# Mutations in a nanobody designed against a Geotrichum candidum DUF2470 protein

The nanobody covers a surface of the DUF2470 domain-containing protein from Geotrichum candidum where strands, loops and the end of a helix meet. The strands present exposed backbone and a mix of hydrophobic and basic side chains. One loop carries neighboring phenylalanines, while another, just past the helix, is polar and acidic.

Target sequence: MTQHSDSPIKTIDQLITYINKFHTLALYDLLIVHASVDIDPAAPTSHIRLLTIKPDRLILEYESAFFNLPVKARIPVNPPFPSVTDADTADVRARILDGLAREAAHDRGFVTTAPVTSYLLPTSFLELGVIVGTFLNVPPLRDYVFSHFLPDSVANSEVIRAIEYYPWLLFVSVMAIHATELVTLMRPLAYRARVAPEVKWRWYFATLTEGYPAIRRLKTLLK

Starting nanobody sequence: QVQLQESGGGLVQAGGSLRLSCAASGITGIVIQMAWYRQTPGKQRERIAIIYIDGSTKYVDSVKGRFTISRDDAKNTMYLQMNSLIPEDTAVYYCNLSILRNGYLDFFWGRGTQVTVSS

This is the structural model for those sequences.
């Protein structure tokens, strides 16, 4: 969780505040794994927060739909947090809690403990070239490019004449490949990574225009 | 102190049946749900059946129609009737309770019982 910290966490209260601000999904994961509770973090009545970190347990509060009231859940920590000096207590507990959160997320089939809220722009010549190539593969644009920007020796080649004979075949084929990658690779990855709805469409559109490079780029955020 | 004891596990031939029991003692609150889990070596523990305080049940797809969870509140005992067993059902089976007391939800696990289904 060090990539989400803007400052050192030095006290247990600072740790609790940090977790409640940035890692409510981890609290849901811990509750669901330990309690077998069918709770939807996206439901409008859903609410969870960490109240206390004790040496052998966490105390969470969540809104129970079954009781229609707030309920406190005691999540055991096994083995208990080690006894350490006050100066190191928050750091040691944060590291152990990070491990527990990752394990709970993994048990639920996820690879993240917090939502992915960012989109990475392509920066390599390969990625940019694929994007430009995809847009320029639309037949009217492609025909304009071929007639105005290729030398005659290349424009008259067998490959270019084959492309011109079936003008929509290459375009449809590339779009079908990218759509297949979106459905079979990007959508499952976005689910497992918990990509936030605010940025999900950007990753999907990037996959349609870039194909696999967009998927590889999302994976760099998950390391 | 709440303690859970599973029983009824063992070796059974494919197609056979077993009934697992989970006897609870020391209950000092409202049992809001009871569940059976299983774990094969090298895999994560999987919830296979759950029964809620209102009597409603849920099952994982791999056991629907074959396994039945039930409870006997007079004996503080939960049961899992396992029929039409297959070798893939071989696992350690654990019972789990969730208890609400004084506004706190606490979770308790049994020690587990081995079920082995021979082909």
């Amino acid at each position: 969780m060090t990539q989400h910290s803007d400052s050192p966490i030095k006290t247990i209260d600072q740790l609790i505040t940090y977790i409640n601000k940035f890692h409510t999904l981890a609290l849901y994961d811990l509750l669901i794994v330990h309690a077998s509770v069918d709770i939807d973090p996206a439901a409008p009545t859903s609410h969870i927060r960490l109240l206390t970190i004790k040496p052998d347990r966490l105390i969470l509060e969540y809104e129970s739909a079954f009781f229609n009231l707030p309920v406190k859940a005691r999540i055991p920590v096994n083995p208990p947090f080690p006894s350490v000096t006050d100066a190191d207590t928050a750091d040691v507990r944060a590291r152990i809690l990070d491990g527990l959160a990752r394990e709970a997320a993994h048990d639920r089939g996820f690879v993240t403990t917090a939502p992915v809220t960012s989109y990475l722009l392509p920066t390599s010549f390969l990625e940019l070239g694929v994007i430009v190539g995809t847009f320029l593969n639309v037949p009217p644009l492609r025909d304009y490019v071929f007639s105005h920007f290729l030398p005659d020796s290349v424009a008259n080649s067998e490959v270019i004449r084959a492309i011109e004979y079936y003008p929509w075949l290459l375009f449809v084929s590339v779009m079908a490949i990218h759509a297949t990658e979106l459905v079979t690779l990007m959508r499952p990855l976005a689910y497992r990574a918990r990509v936030a709805p605010e940025v999900k469409w950007r990753w999907y559109f990037a996959t349609l225009t870039e194909g696999y490079p967009a998927i590889r780029r999302l994976k760099t955020l998950l390391k | 102190q709440v303690q859970l004891q599973e029983s009824g596990g063992g070796l059974v031939q494919a197609g056979g049946s077993l009934r697992l029991s989970c006897a609870a003692s020391g209950i000092t609150g409202i049992v809001i749900q009871m569940a059976w889990y299983r774990q094969t070596p090298g895999k994560q523990r999987e919830r296979i059946a759950i029964i809620y305080i209102d009597g409603s049940t849920k099952y994982v797809d791999s056991v629907k129609g074959r396994f039945t969870i039930s409870r006997d509140d007079a004996k503080n005992t939960m049961y899992l009737q396992m029929n039409s067993l297959i070798p893939e059902d071989t696992a350690v089976y654990y019972c789990n309770l969730s208890i609400l007391r004084n506004g706190y939800l606490d979770f308790f696990w049994g020690r587990g019982t081995q079920v082995t289904v021979s082909s």

All structures and outcomes here come from computed predictions of the interface, and none from measurement. Residues are numbered sequentially along each chain, without an antibody numbering scheme.

In the starting model, the binder's third complementarity-determining region (CDR3) pairs backbone to backbone with the target strand bearing K72 and R74. CDR1 and CDR2 reach target F67 and F66, respectively, while framework and CDR2 residues form polar contacts with target S36 and D38. Each mutant is made from, and compared with, the best design so far.

## 1. Y104S and F107Y

Both mutations lie in CDR3. Binder Y104 rests against target I59, K72 and R74, and binder F107 against target A35, A73, R74 and I75. The pair is computed to be strongly unfavorable, and the starting design stays.

The mutant has no reliable docked arrangement, so its contacts cannot be read. Serine removes a broad aromatic surface, while tyrosine adds only a hydroxyl to phenylalanine. Lost packing at position 104 is a plausible cause, but this mutant cannot separate the two effects.

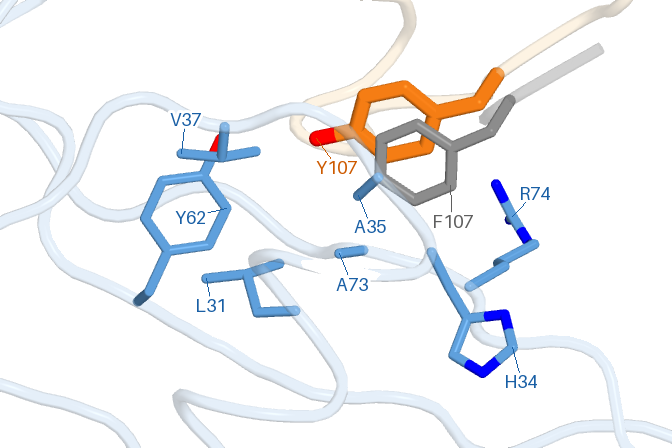
Binder F107Y near target H34, A35, A73 and R74, with the old side chain in gray, the new one in orange and target residues in blue. Each close-up shows one of several predicted models, with close polar atoms joined by dashes; the discussion ignores those that don't recur across predictions.

## 2. Y52L

In CDR2, binder Y52 forms a hydrogen bond with target D38. Replacing it with leucine is computed to be unfavorable, so tyrosine remains.

The prediction does not place this mutant with confidence. Leucine cannot donate a side-chain hydrogen bond, and a purely nonpolar group is probably a poorer neighbor for the target's carboxylate.

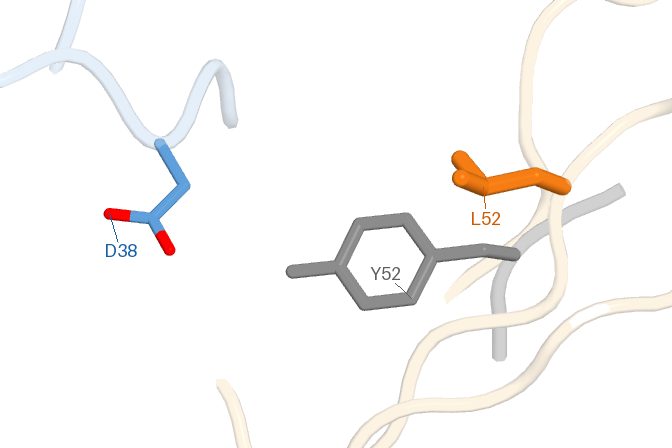
Binder Y52L beside target D38.

## 3. D106Y

Tyrosine replaces binder D106, a CDR3 residue that lies against target R74 and forms a salt bridge with it. The mutation is computed to be highly unfavorable and is dropped.

No dependable model of the complex emerges. An aromatic ring can stack on arginine, but here that possibility apparently fails to make up for the loss of a compact, oppositely charged partner.

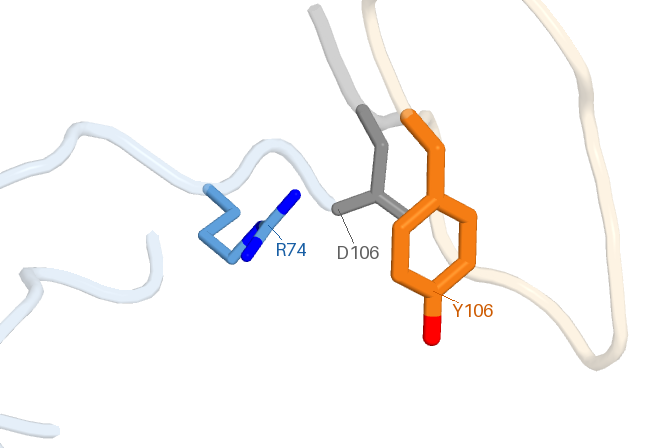
Binder D106Y next to target R74.

## 4. I53D

Binder I53, in CDR2, touches the ring of target F66. Aspartate at this position is computed to be unfavorable, leaving the starting design in place.

The mutant's position on the target is uncertain. The likely cost is the exchange of a hydrophobic contact for a charged group that prefers water to the face of a phenylalanine.

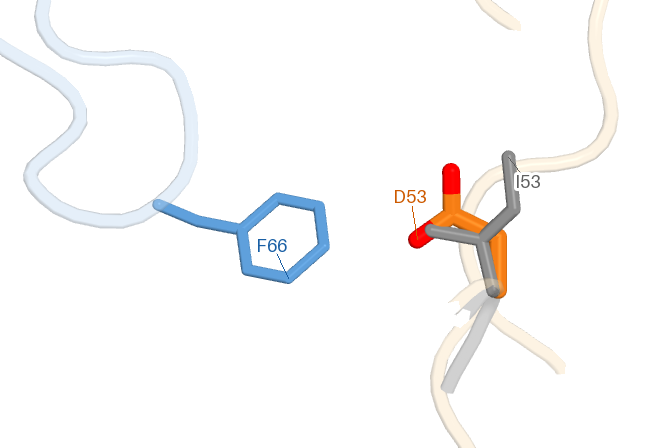
Binder I53D alongside target F66.

## 5. L105T

This mutation falls in the stretch of CDR3 that pairs with the target strand. The backbone of binder L105 hydrogen-bonds to that of target K72 and R74, and the residue also contacts target Y62 and A73. Threonine is computed to be unfavorable and is not kept.

New contacts cannot be assigned with confidence. Threonine is shorter and more polar than leucine and branches closer to the backbone, so it may fill the space beside the strand less well.

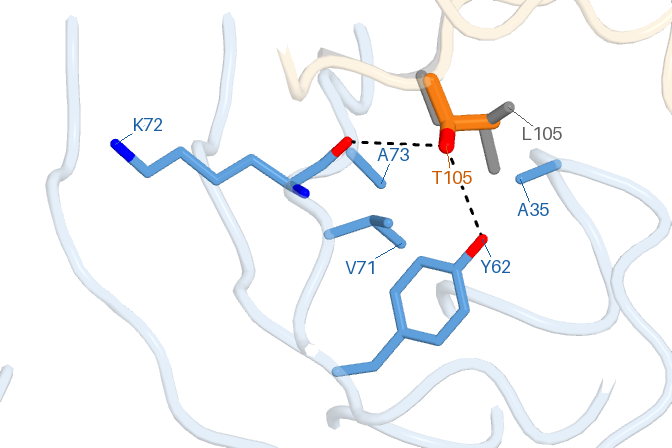
Binder L105T among target A35, Y62, V71, K72 and A73.

## 6. D106W

Binder D106, the CDR3 salt-bridge partner of target R74, now becomes tryptophan. This change is computed to be strongly unfavorable, and aspartate stays.

As with tyrosine, the prediction settles on no trustworthy binding mode. Both replacements remove the negative charge and add considerable bulk. The results suggest that the ion pair matters, although crowding could also contribute.

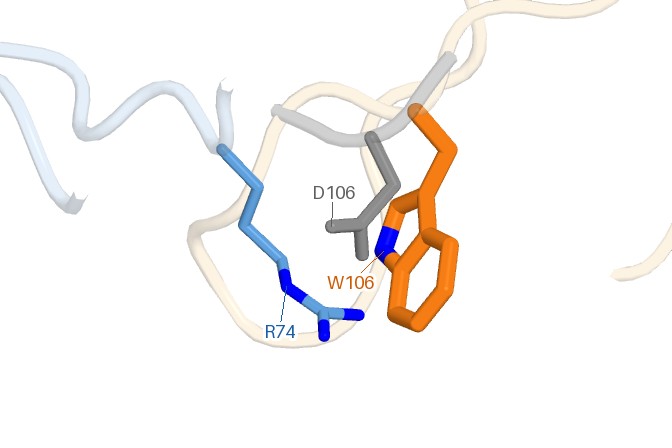
Binder D106W beside target R74.

## 7. L100E

Binder L100, in CDR3, leans on target F67. Its replacement by glutamate is computed to be very unfavorable, and the starting design remains the best so far.

The modelled complex is too uncertain to interpret. As with I53D, an acid replaces a hydrophobic residue facing the phenylalanine loop, where it would probably shed water without gaining a compensating partner.

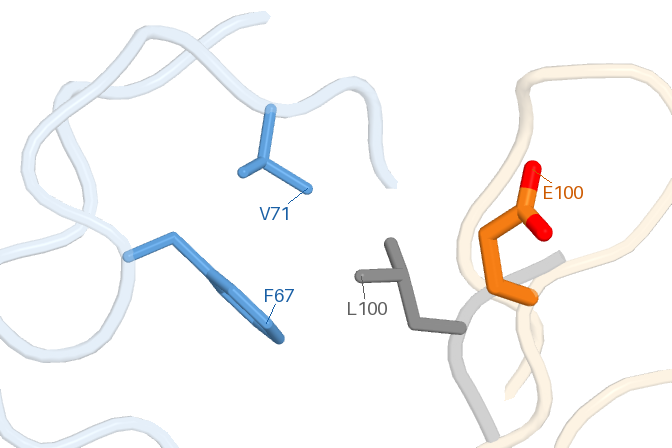
Binder L100E near target F67 and V71.

## 8. F107R

Arginine takes the place of binder F107, whose ring in CDR3 contacts target A35, A73, R74 and I75. The mutation is computed to be favorable, and this mutant becomes the best design so far.

Binder R107 still touches target A35 and adds a hydrogen bond to the backbone of target H34, while the ring's other contacts disappear. Backbone carbonyls at the end of a helix often lack partners, which may explain why a long, positively charged donor suits this site.

Contacts also shift elsewhere. Binder Q33 now lies against target S36, and binder R47 gains a hydrogen bond to that serine while losing its salt bridge with target D38. Binder Y52 trades its hydrogen bond to D38 for packing, and binder Q44 leaves target D107. The gain may partly reflect this wider adjustment.

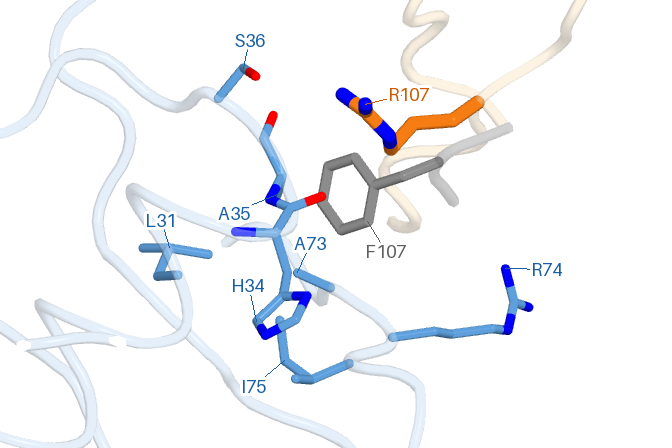
Binder F107R with nearby target residues, including H34, A35, A73, R74 and I75.

## 9. I30F and Y104L

In the design carrying R107, binder I30 in CDR1 touches target F67, and binder Y104 in CDR3 lies along target K72 and R74. Together, I30F and Y104L are computed to be strongly unfavorable. Neither is carried forward.

The mutant cannot be placed reliably. Leucine lacks the flat ring that can rest against lysine and arginine side chains, and phenylalanine at position 30 might crowd target F67. Either mutation, or both, could be responsible.

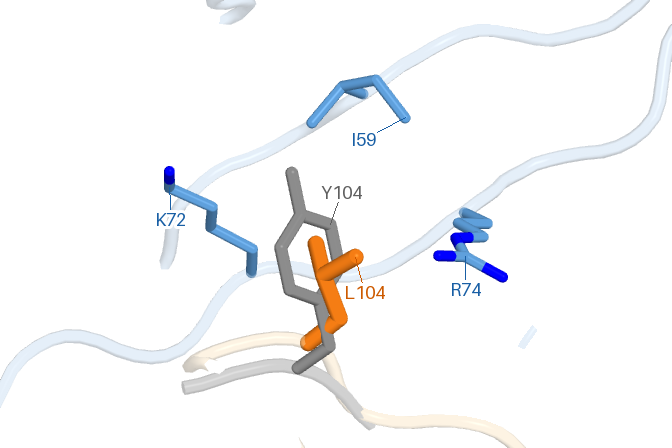
Binder Y104L facing target I59, K72 and R74.

## 10. I50L and L105I

Binder I50, in CDR2, only grazes target S36, while binder L105, in CDR3, pairs through its backbone with target K72. Exchanging each for its isomer is computed to be unfavorable, so the F107R design stands.

Binder L50 makes marginal contact with target D38. Binder I105 keeps the backbone bond and touches target V71. Elsewhere, binder Y52 regains its hydrogen bond to target D38, and binder R107 contacts and hydrogen-bonds to target S36. In return, binder Q33 loses its bond to the backbone of target A35 and its contact with S36, and binder R47 loses its bond to S36.

These mixed changes do not clearly explain the result. Isoleucine shares threonine's branching near the backbone, which may fit position 105 poorly, but its effect is not isolated here.

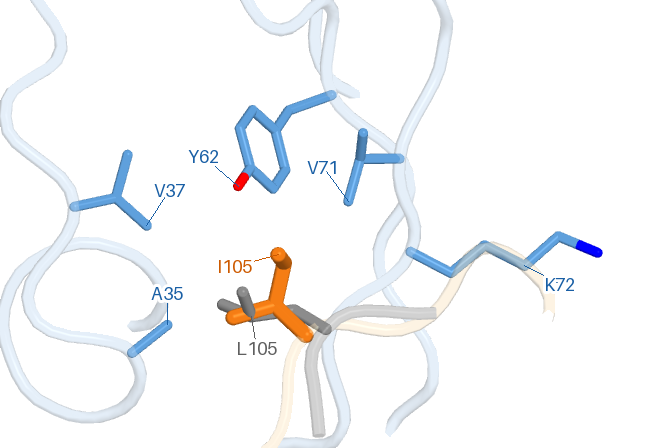
Binder L105I among target A35, V37, Y62, V71 and K72.

## 11. T57I and L100I

Binder T57, in CDR2, has no persistent contact with the target, whereas binder L100, in CDR3, sits against target F67 and V71. The double mutant is computed to be favorable, and both isoleucines join R107 in the best design so far.

Binder I57 likewise has no stable partner, and I100 touches the same residues as leucine. Target S36 loses its packing with binder Q33 and its hydrogen bond with binder R47. The contacts do not account for the gain. A subtly better hydrophobic fit or local backbone preference is possible, but neither mutation can be credited alone.

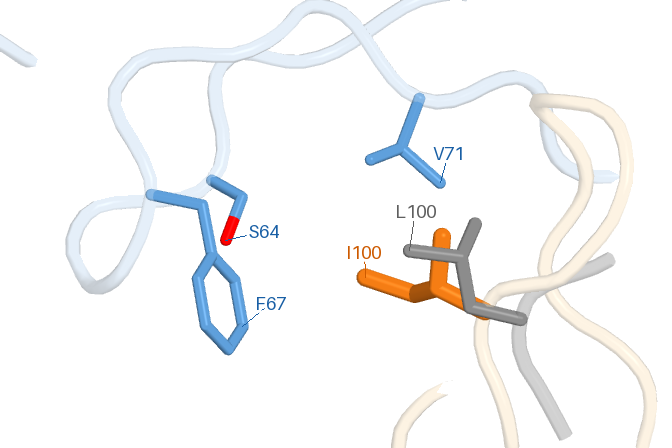
Binder L100I near target S64, F67 and V71.

## 12. Y104W

Tryptophan replaces binder Y104, the CDR3 residue lying over target K72 and R74. This substitution is computed to be favorable and is carried forward.

Binder W104 keeps those contacts and also reaches target I59, which tyrosine touches in the starting model but not in the immediate parent. The larger ring probably covers the isoleucine and the long basic side chains more fully, perhaps with cation–π attraction.

Around target S36, binder R47 regains packing and a hydrogen bond. Binder Y52 bonds to the serine's backbone, while binder Q33 loses its bond to that backbone.

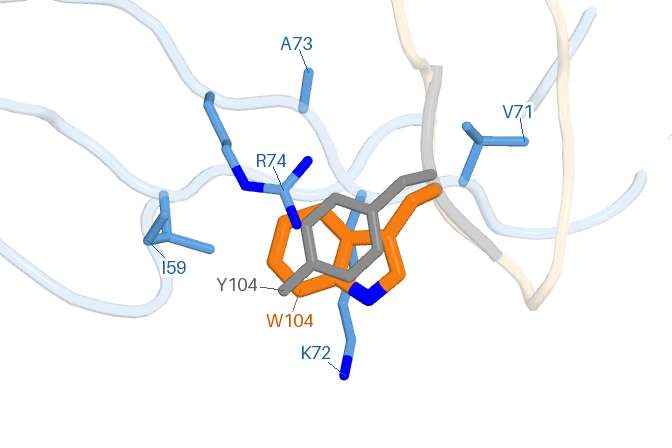
Binder Y104W with target I59, V71, K72, A73 and R74.

## 13. I100Y and L105K

Both mutations are in CDR3, where binder I100 contacts target F67 and V71, and binder L105 touches target A73 and pairs with the backbone of target K72. The combination is computed to be highly unfavorable and is discarded.

Binder Y100 retains the same neighbors. Binder K105 keeps the strand pairing but leaves target A73, instead touching target V37 and hydrogen-bonding to the backbone of target A35 and S36. Binder Q33 shifts its bond from the backbone of A35 to that of S36, and that serine loses its packing with binder R47 and its backbone bond with binder Y52.

The new hydrogen bonds evidently do not suffice. Partly burying a lysine may be costly and may disturb the neighboring polar contacts, or tyrosine may be too large for position 100.

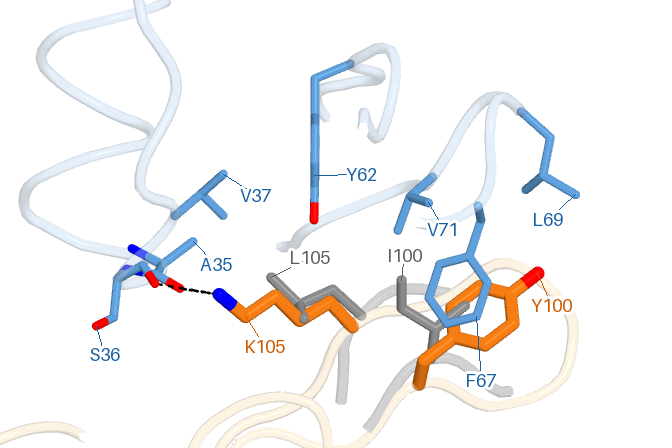
Binder L105K and I100Y near target A35, S36, V37, F67 and V71.

## 14. W104A

Binder W104, which spans target I59, K72 and R74 from CDR3, is cut back to alanine. The mutation is computed to be strongly unfavorable, so tryptophan is retained.

No convincing docked structure is obtained. Because this mutation is made alone, it supports the inference that the ring at position 104 is an anchor, consistent with the double mutants carrying serine or leucine there.

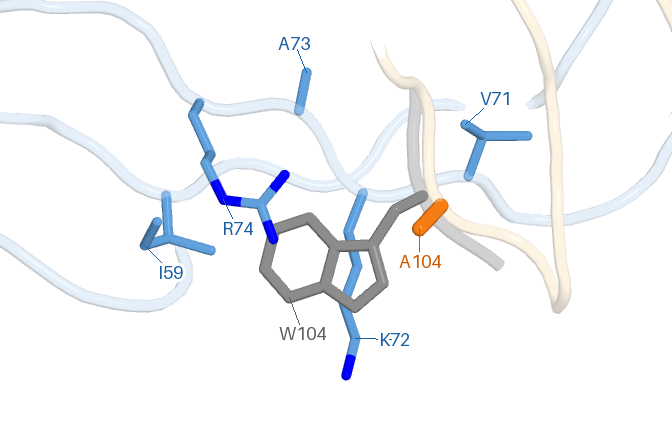
Binder W104A, laid onto the earlier design's pose, with target I59, V71, K72, A73 and R74.

## The resulting design and the target's preferences

The best design overall carries T57I, L100I, Y104W and F107R. It is computed to be far more favorable than the start, and its interface is predicted with confidence.

Final nanobody sequence: QVQLQESGGGLVQAGGSLRLSCAASGITGIVIQMAWYRQTPGKQRERIAIIYIDGSIKYVDSVKGRFTISRDDAKNTMYLQMNSLIPEDTAVYYCNLSIIRNGWLDRFWGRGTQVTVSS

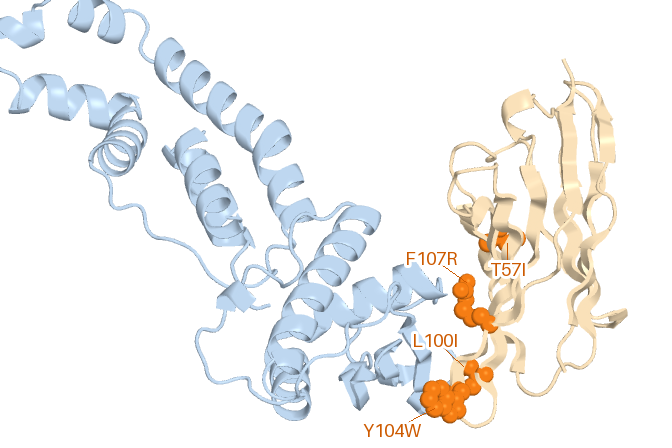
The whole final complex, with the target in pale blue, the binder in pale orange and the side chains that differ from the start as orange spheres.

The predictions favor a binder whose CDR3 pairs with the backbone of target K72 through G103 and L105. Along this stretch, they prefer a large aromatic at position 104, best of all tryptophan among those tried, over target I59, K72 and R74. They also favor leucine at 105 beside target A73, aspartate at 106 opposite target R74, and arginine at 107 reaching the backbone of target H34.

Around target F66 and F67, the preferred design places aliphatic side chains at binder positions 30, 32, 53 and 100. At target A35, S36 and D38 it offers polar partners in binder Q33, R47 and Y52, of which only Y52 is tested by mutation.

The predictions argue against acids at binder positions 53 and 100, loss of the ring at 104, bulky aromatics at 106, leucine at 52 and threonine at 105. Isoleucine or lysine at 105 and aromatics at 30 or 100 also warrant caution, although these appear only in double mutants, where their individual effects remain unresolved.